The binder covers a helical face of a HEPN domain-containing protein from Fusobacterium. Tyrosines, small side chains and aliphatic residues make up much of this surface, with a patch of arginine and lysine at one end.

Target sequence: MTRKERIEIKLKMAKENLKKANAEYYKKVNENRPVAEGHAYAMVRYYQGVVDTCKFVLELLEKGD

Starting design, a 91-residue minibinder: SASEIRRLIDEIRRVLGLPPSDDIKIVAYGPDGYVVLVMALLLDENGEVVAPVKPYVDERAIARLPPEKARRLRRLIRRLERAVERLKRSL

Predicted starting complex, target first:
């Protein structure tokens, strides 16, 4: 499996997890549970960061062709 | 370098009273349970760092810490952010 293929898989998984993390965050909003809401938001930001980084790496790999 | 990033994360975790971690997803909690920082290092099949994920820092969680610890943690986080940017630019 090439590095590009590995990163494409990571990107797909991160997008799926980002979707789940967003859903969890929206459930927590306005529940008056600030620790749980903060954690849910942190997971959104984490998976968004993974998505952005995977896209960045894929762009680098295409330029290095 | 990736080793500098790992070292800084371990220092941040020590300030927060947390053990070191070799996890690819790195979460640092404050003593009150709030997430202070989350980030990751993307690895290849050999365990070598492909790219750093930009850290997310919750300033509200830091503000809840004792002032001396908060100041120390903010200095370490600024160093971490700079190290992440240096590694990203070297790619």
């Amino acid at each position: 499996m090439t590095r590009k293929e590995r990163i494409e898989i990571k990107l797909k998984m991160a997008k799926e997890n980002l979707k789940k993390a967003n859903a969890e965050y929206y459930k927590k909003v306005n529940e008056n549970r600030p620790v749980a809401e903060g954690h849910a938001y942190a997971m959104v930001r984490y998976y968004q960061g993974v998505v952005d980084t995977c896209k960045f790496v894929l762009e680098l790999l295409e330029k290095g062709d | 370098s990736a080793s500098e990033i790992r070292r800084l994360i371990d220092e941040i975790r020590r300030v927060l009273g947390l053990p070191p971690s070799d996890d690819i997803k790195i979460v640092a909690y404050g003593p009150d349970g709030y997430v202070v920082l989350v980030m990751a290092l993307l690895l290849d099949e050999n365990g070598e760092v492909v790219a750093p994920v930009k850290p997310y820092v919750d300033e509200r969680a830091i503000a809840r810490l004792p002032p001396e610890k908060a100041r120390r943690l903010r200095r370490l986080i600024r160093r971490l952010e700079r190290a992440v940017e240096r590694l990203k630019r070297s790619l």

Every verdict on binding here comes from a prediction, and the structures too are computed, not measured. Each variant is compared with the incumbent, meaning the best design up to that point.

P52T replaces a proline in the binder's third strand that only grazes target Thr53. The variant ranks far lower. Threonine grazes the same residue, and binder Leu42 reaches target Lys10, but binder Asp44 loses its salt bridge to target Arg3 and binder Val50 leaves target Val57. The proline may matter mainly by restricting the backbone and positioning its neighbours.

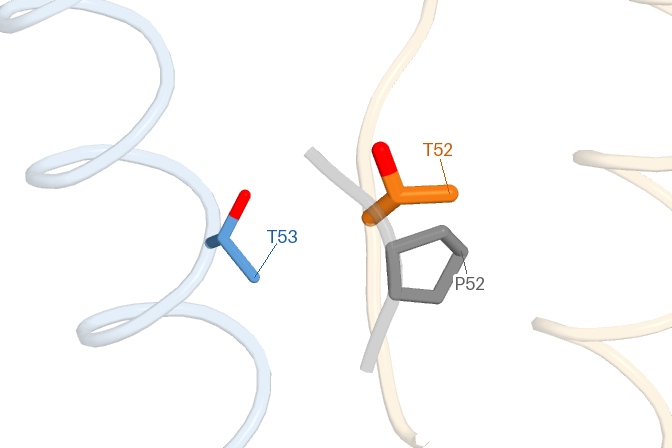
P52T beside target Thr53, with the old side chain in gray, the new one in orange and the target residue in blue. Throughout, dashed lines are the polar contacts of just the one model drawn; the text counts only contacts that most of the models share.

Binder Tyr56, on the fourth strand, lies against target Tyr41, Ala42 and Arg45. With Y56Q, computed binding goes down sharply. Glutamine keeps only the Arg45 contact, which suggests that a slim, polar side chain cannot cover this patch as the broad aromatic ring does.

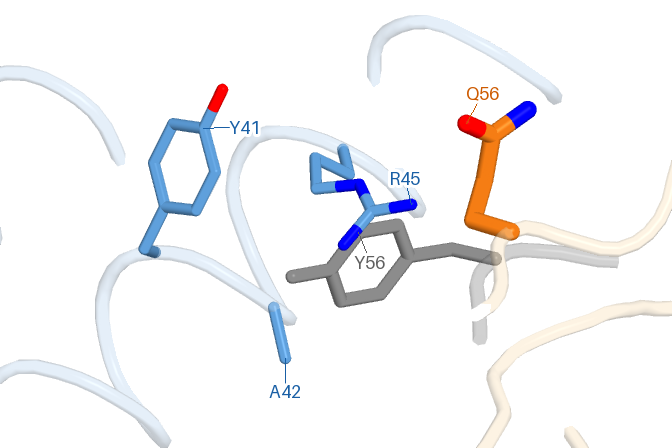
Y56Q with target Tyr41, Ala42 and Arg45.

Y56D exchanges the same ring for a short acidic side chain. It comes out far behind in the prediction, and the model cannot place the binder reliably, so there are no new contacts to read. Aspartate might seem a natural partner for target Arg45, but both substitutions at this position point to a need for the tyrosine's large surface.

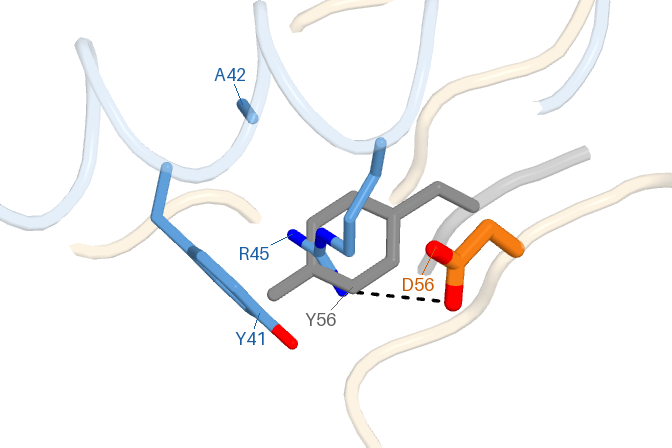
Y56D with target Tyr41, Ala42 and Arg45.

K25A shortens a lysine on the binder's first strand that rests on target Met43 and Tyr46. The substitution is predicted to impair binding severely. Alanine still touches Tyr46 but no longer reaches Met43. Lysine has a long hydrocarbon stem beneath its charge, and that stem probably serves as a nonpolar contact here.

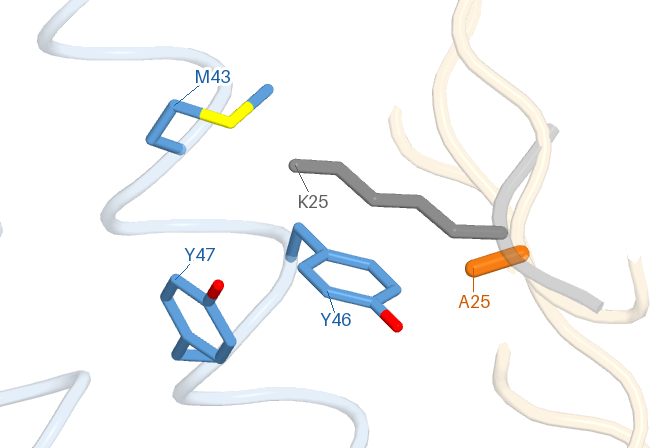
K25A with target Met43, Tyr46 and Tyr47.

On the second strand, binder Val38 sits against target Ala42 and Tyr46, and V38W puts the largest side chain in its place. This variant ranks far worse, with no trustworthy model of the complex. The likely explanation is crowding, since a space that fits valine between strand and helix may have no room for an indole ring.

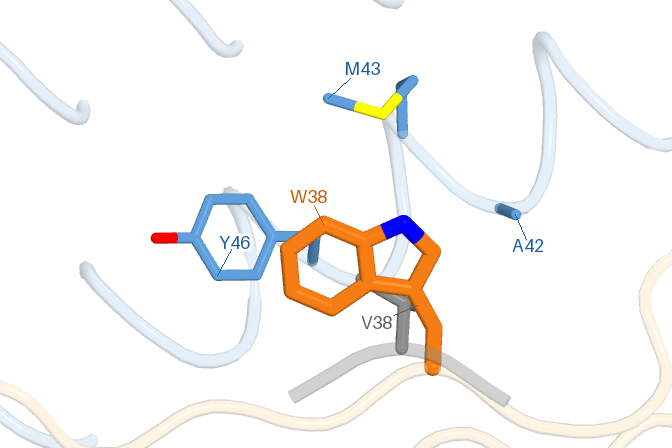
V38W with target Ala42, Met43 and Tyr46.

V35I adds a carbon to a binder loop residue that contacts target His39 and Ala42. Computed binding is essentially unchanged, and the starting design remains the incumbent. Isoleucine keeps both contacts. Target His39 trades its hydrogen bond with binder Tyr29 for one with the backbone of binder Gly33, while binder Leu42 picks up target Cys54, so gains and losses may simply cancel.

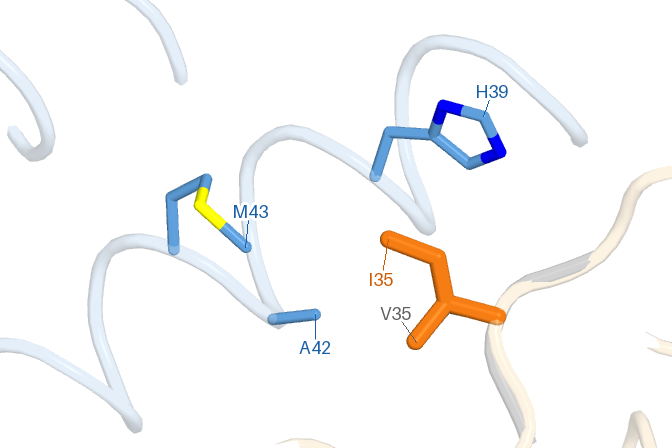
V35I with target His39, Ala42 and Met43.

Binder Val50, on the third strand, touches target Val57. V50L is predicted to improve binding and becomes the incumbent. Leucine keeps Val57 and also reaches target Ile7; meanwhile binder Leu42 meets target Cys54, and binder Glu45 gains a salt bridge to target Arg3. The longer side chain plausibly spans this nonpolar patch better, though the neighbouring gains could contribute too.

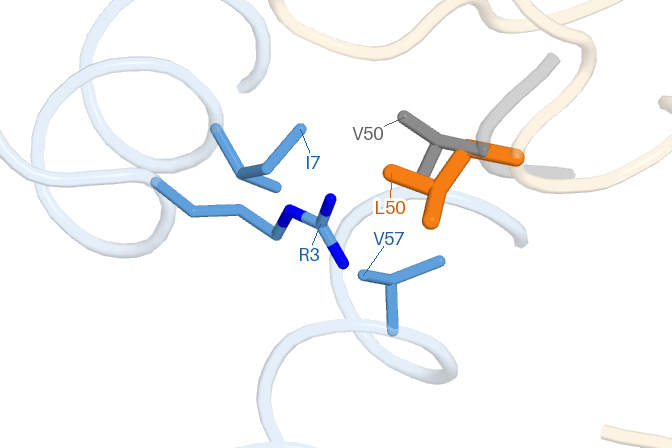
V50L with target Arg3, Ile7 and Val57.

With Leu50 in place, P52K puts lysine where the binder's proline brushes target Thr53. The variant ranks far lower and yields no dependable bound arrangement. As with threonine, I suspect the loss of proline's backbone constraint, although there are no contacts to confirm it.

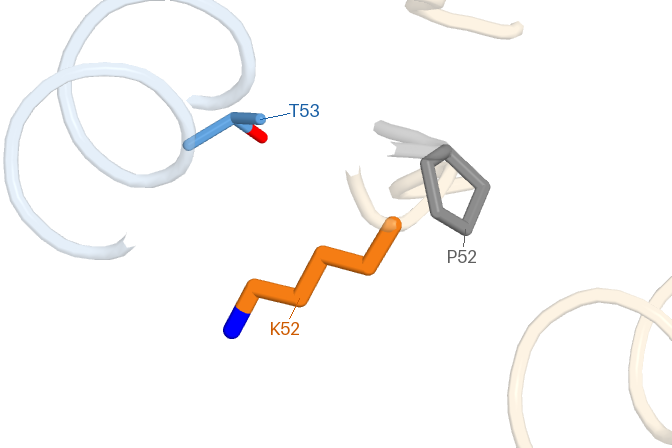
P52K beside target Thr53.

P52W offers a large aromatic surface at that same light contact with target Thr53. Computed binding drops steeply, and the binder's placement is again uncertain. Small polar, long charged and bulky aromatic replacements all fare badly, which argues that the cost lies in removing proline.

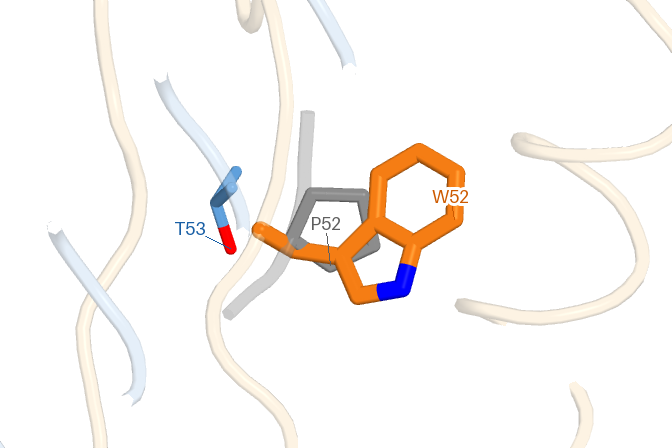
P52W beside target Thr53.

I24E places an acid in a binder loop where isoleucine makes no consistent contact with the target. It comes out ahead in the prediction and is carried forward alongside V50L. The new glutamate forms a salt bridge with target Lys10. No other contact changes, so the likeliest reason is that a previously idle position now complements the target's basic patch.

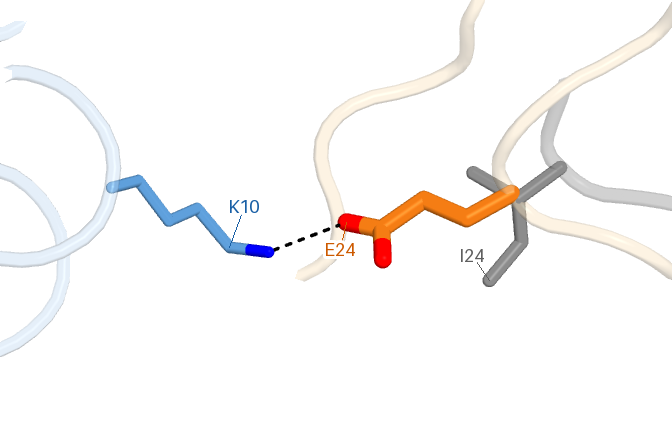
I24E beside target Lys10.

Binder Leu42, on the second strand, lies against target Thr53 and Cys54 in this incumbent. L42S ranks far worse. Serine gives up both contacts and merely skims target Lys10. Binder Asp44 and Glu45 also lose their salt bridges to target Arg3, and binder Tyr34 separates from target Pro34. Leucine appears to be a hydrophobic anchor that helps seat the rest of the interface.

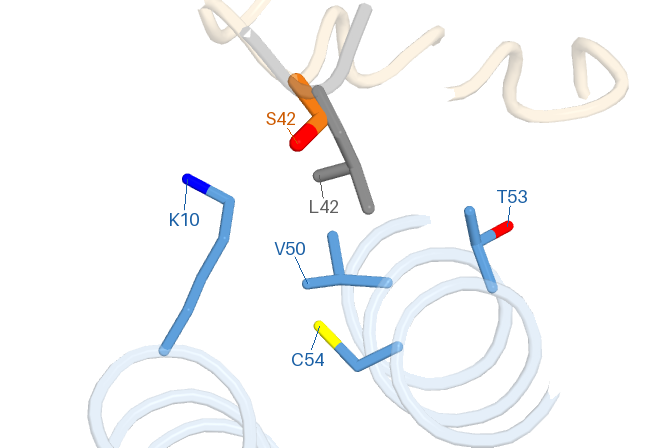
L42S with target Lys10, Val50, Thr53 and Cys54.

V27I enlarges a valine on the binder's first strand that is just within reach of target Met43. The ranking hardly moves, and the substitution is not kept. Isoleucine does make fuller contact with Met43, but that little extra nonpolar surface seems to count for almost nothing.

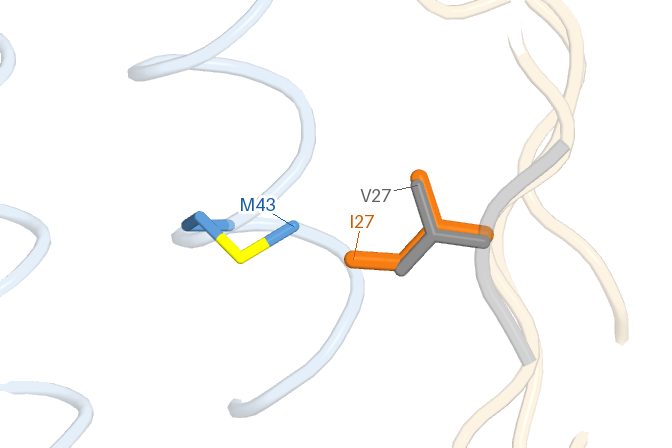
V27I beside target Met43.

E45K reverses the charge of a binder loop residue that forms a salt bridge with target Arg3. The variant comes out about level with the incumbent, which stays. Lysine makes only glancing contact with target Arg6. Binder Asp44 loses its own bridge to Arg3 and binder Leu42 loses target Cys54, while binder Leu43 gains a backbone hydrogen bond to target Lys10. The contacts do not readily explain why those losses cost so little.

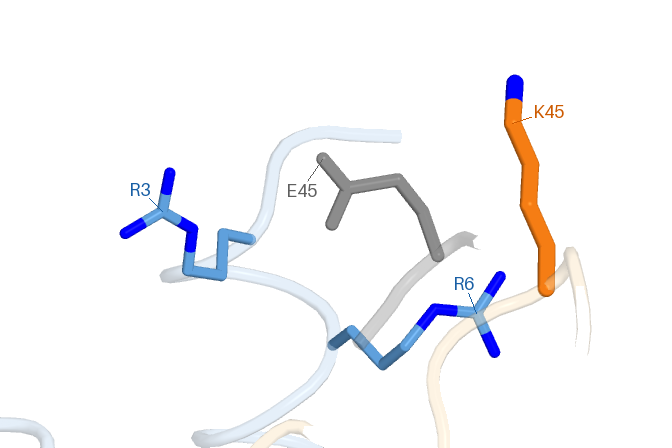
E45K with target Arg3 and Arg6.

E45Y replaces the same glutamate, and its pairing with target Arg3, with a neutral aromatic residue. Computed binding holds steady, so glutamate is retained. Tyrosine lies against target Met1 and Arg6, and binder Leu42 again loses target Cys54. Since acidic, basic and aromatic residues rank alike, this position is probably exposed enough that its salt bridge contributes little.

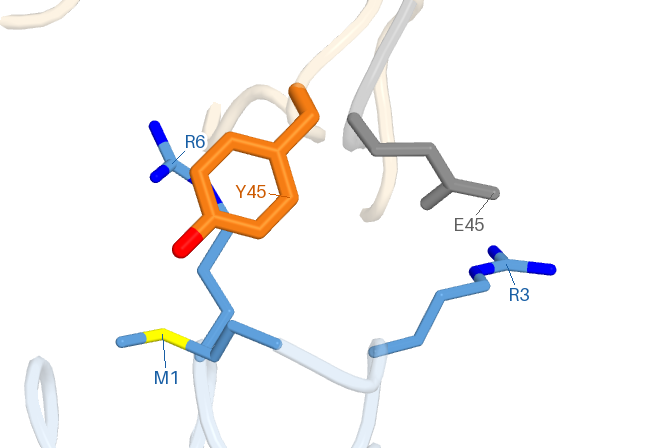
E45Y with target Met1, Arg3 and Arg6.

Arg14, in the binder's first helix, has no lasting contact with the target. R14E ranks about the same and is not carried forward. Glutamate makes no steady contact either, suggesting that negative charge added away from the interface does little.

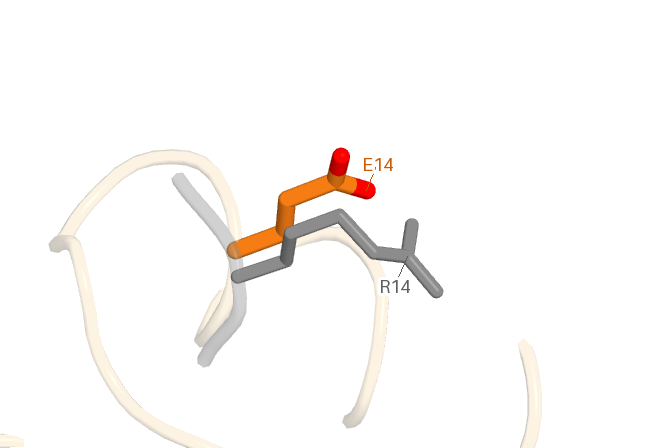
R14E, with no target residue close enough to be drawn.

M39Y changes a methionine on the binder's second strand that lightly touches target Tyr46. The variant ranks lower. Tyrosine finds no stable partner on the target, and contacts disappear between binder Lys25 and target Met43, binder Val38 and target Ala42, and binder Glu45 and target Arg3. The rigid ring may fit poorly where flexible methionine sits, shifting the sheet against the target.

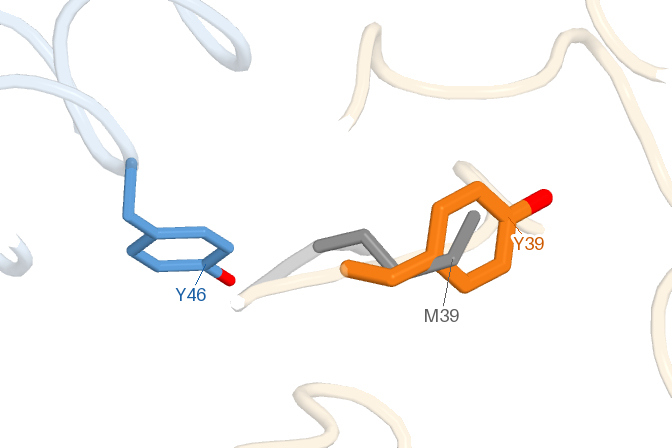
M39Y beside target Tyr46.

Binder Val53, in a loop, contacts target Gly49, Val50 and Thr53, and V53S makes it smaller and polar. Computed binding goes up, making this the new incumbent. Serine keeps only Gly49, but binder Ala40 now reaches target Val50, and binder Leu42 adds target Ile7 and Lys10. Binder Asp44 loses its bridge to target Arg3, and binder Leu50 loses target Ile7. One reading is that the smaller residue lets the second strand settle closer to the target, outweighing those losses.

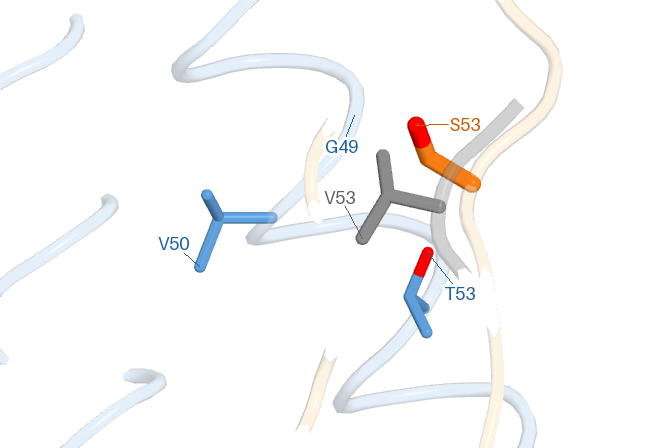
V53S with target Gly49, Val50 and Thr53.

The best design overall combines I24E, V50L and V53S, and it ranks far higher than the start, with a confidently predicted interface.

Its sequence: SASEIRRLIDEIRRVLGLPPSDDEKIVAYGPDGYVVLVMALLLDENGEVLAPSKPYVDERAIARLPPEKARRLRRLIRRLERAVERLKRSL

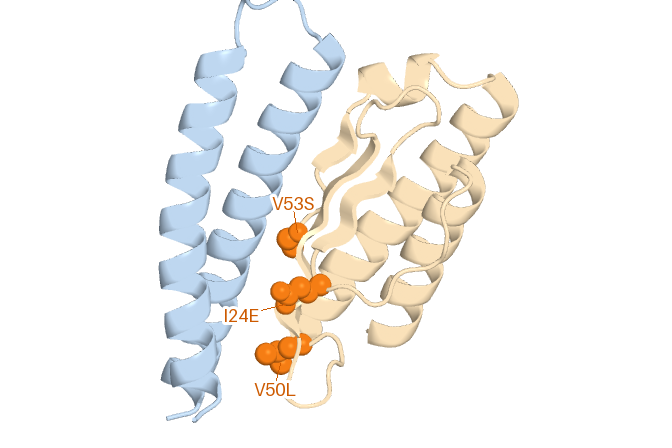
The whole final complex, with the target in pale blue, the binder in pale orange and the side chains that differ from the start as orange spheres.

For this target, the predictions favor a closely fitted, largely nonpolar sheet laid across the helices. Binder position 42 needs a hydrophobic side chain like leucine, which in the final model touches target Ile7, Lys10, Thr53, Cys54 and Val57. Position 56 favors tyrosine's broad ring over target Tyr41, Ala42 and Arg45, and position 25 a side chain long enough to reach target Met43 as well as Tyr46. Leucine is preferred to valine at binder position 50, although its partners shift and it ends up against target Arg3. Where the fit seems close, compact residues do better: valine at binder position 38, facing target Ala42 and Tyr46, and serine at 53, facing target Gly49.

Charge is favored at a specific spot, with glutamate at binder position 24 pairing with target Lys10, whereas reversing the charge at binder position 14 or 45 makes little predicted difference. The predictions argue against replacing binder Pro52, putting bulky aromatics at 38 or 39, and trimming the side chains at 25, 42 or 56. Pro52 and Met39 are easy to overlook, because they hardly touch the target yet appear to hold in place the binder residues that do.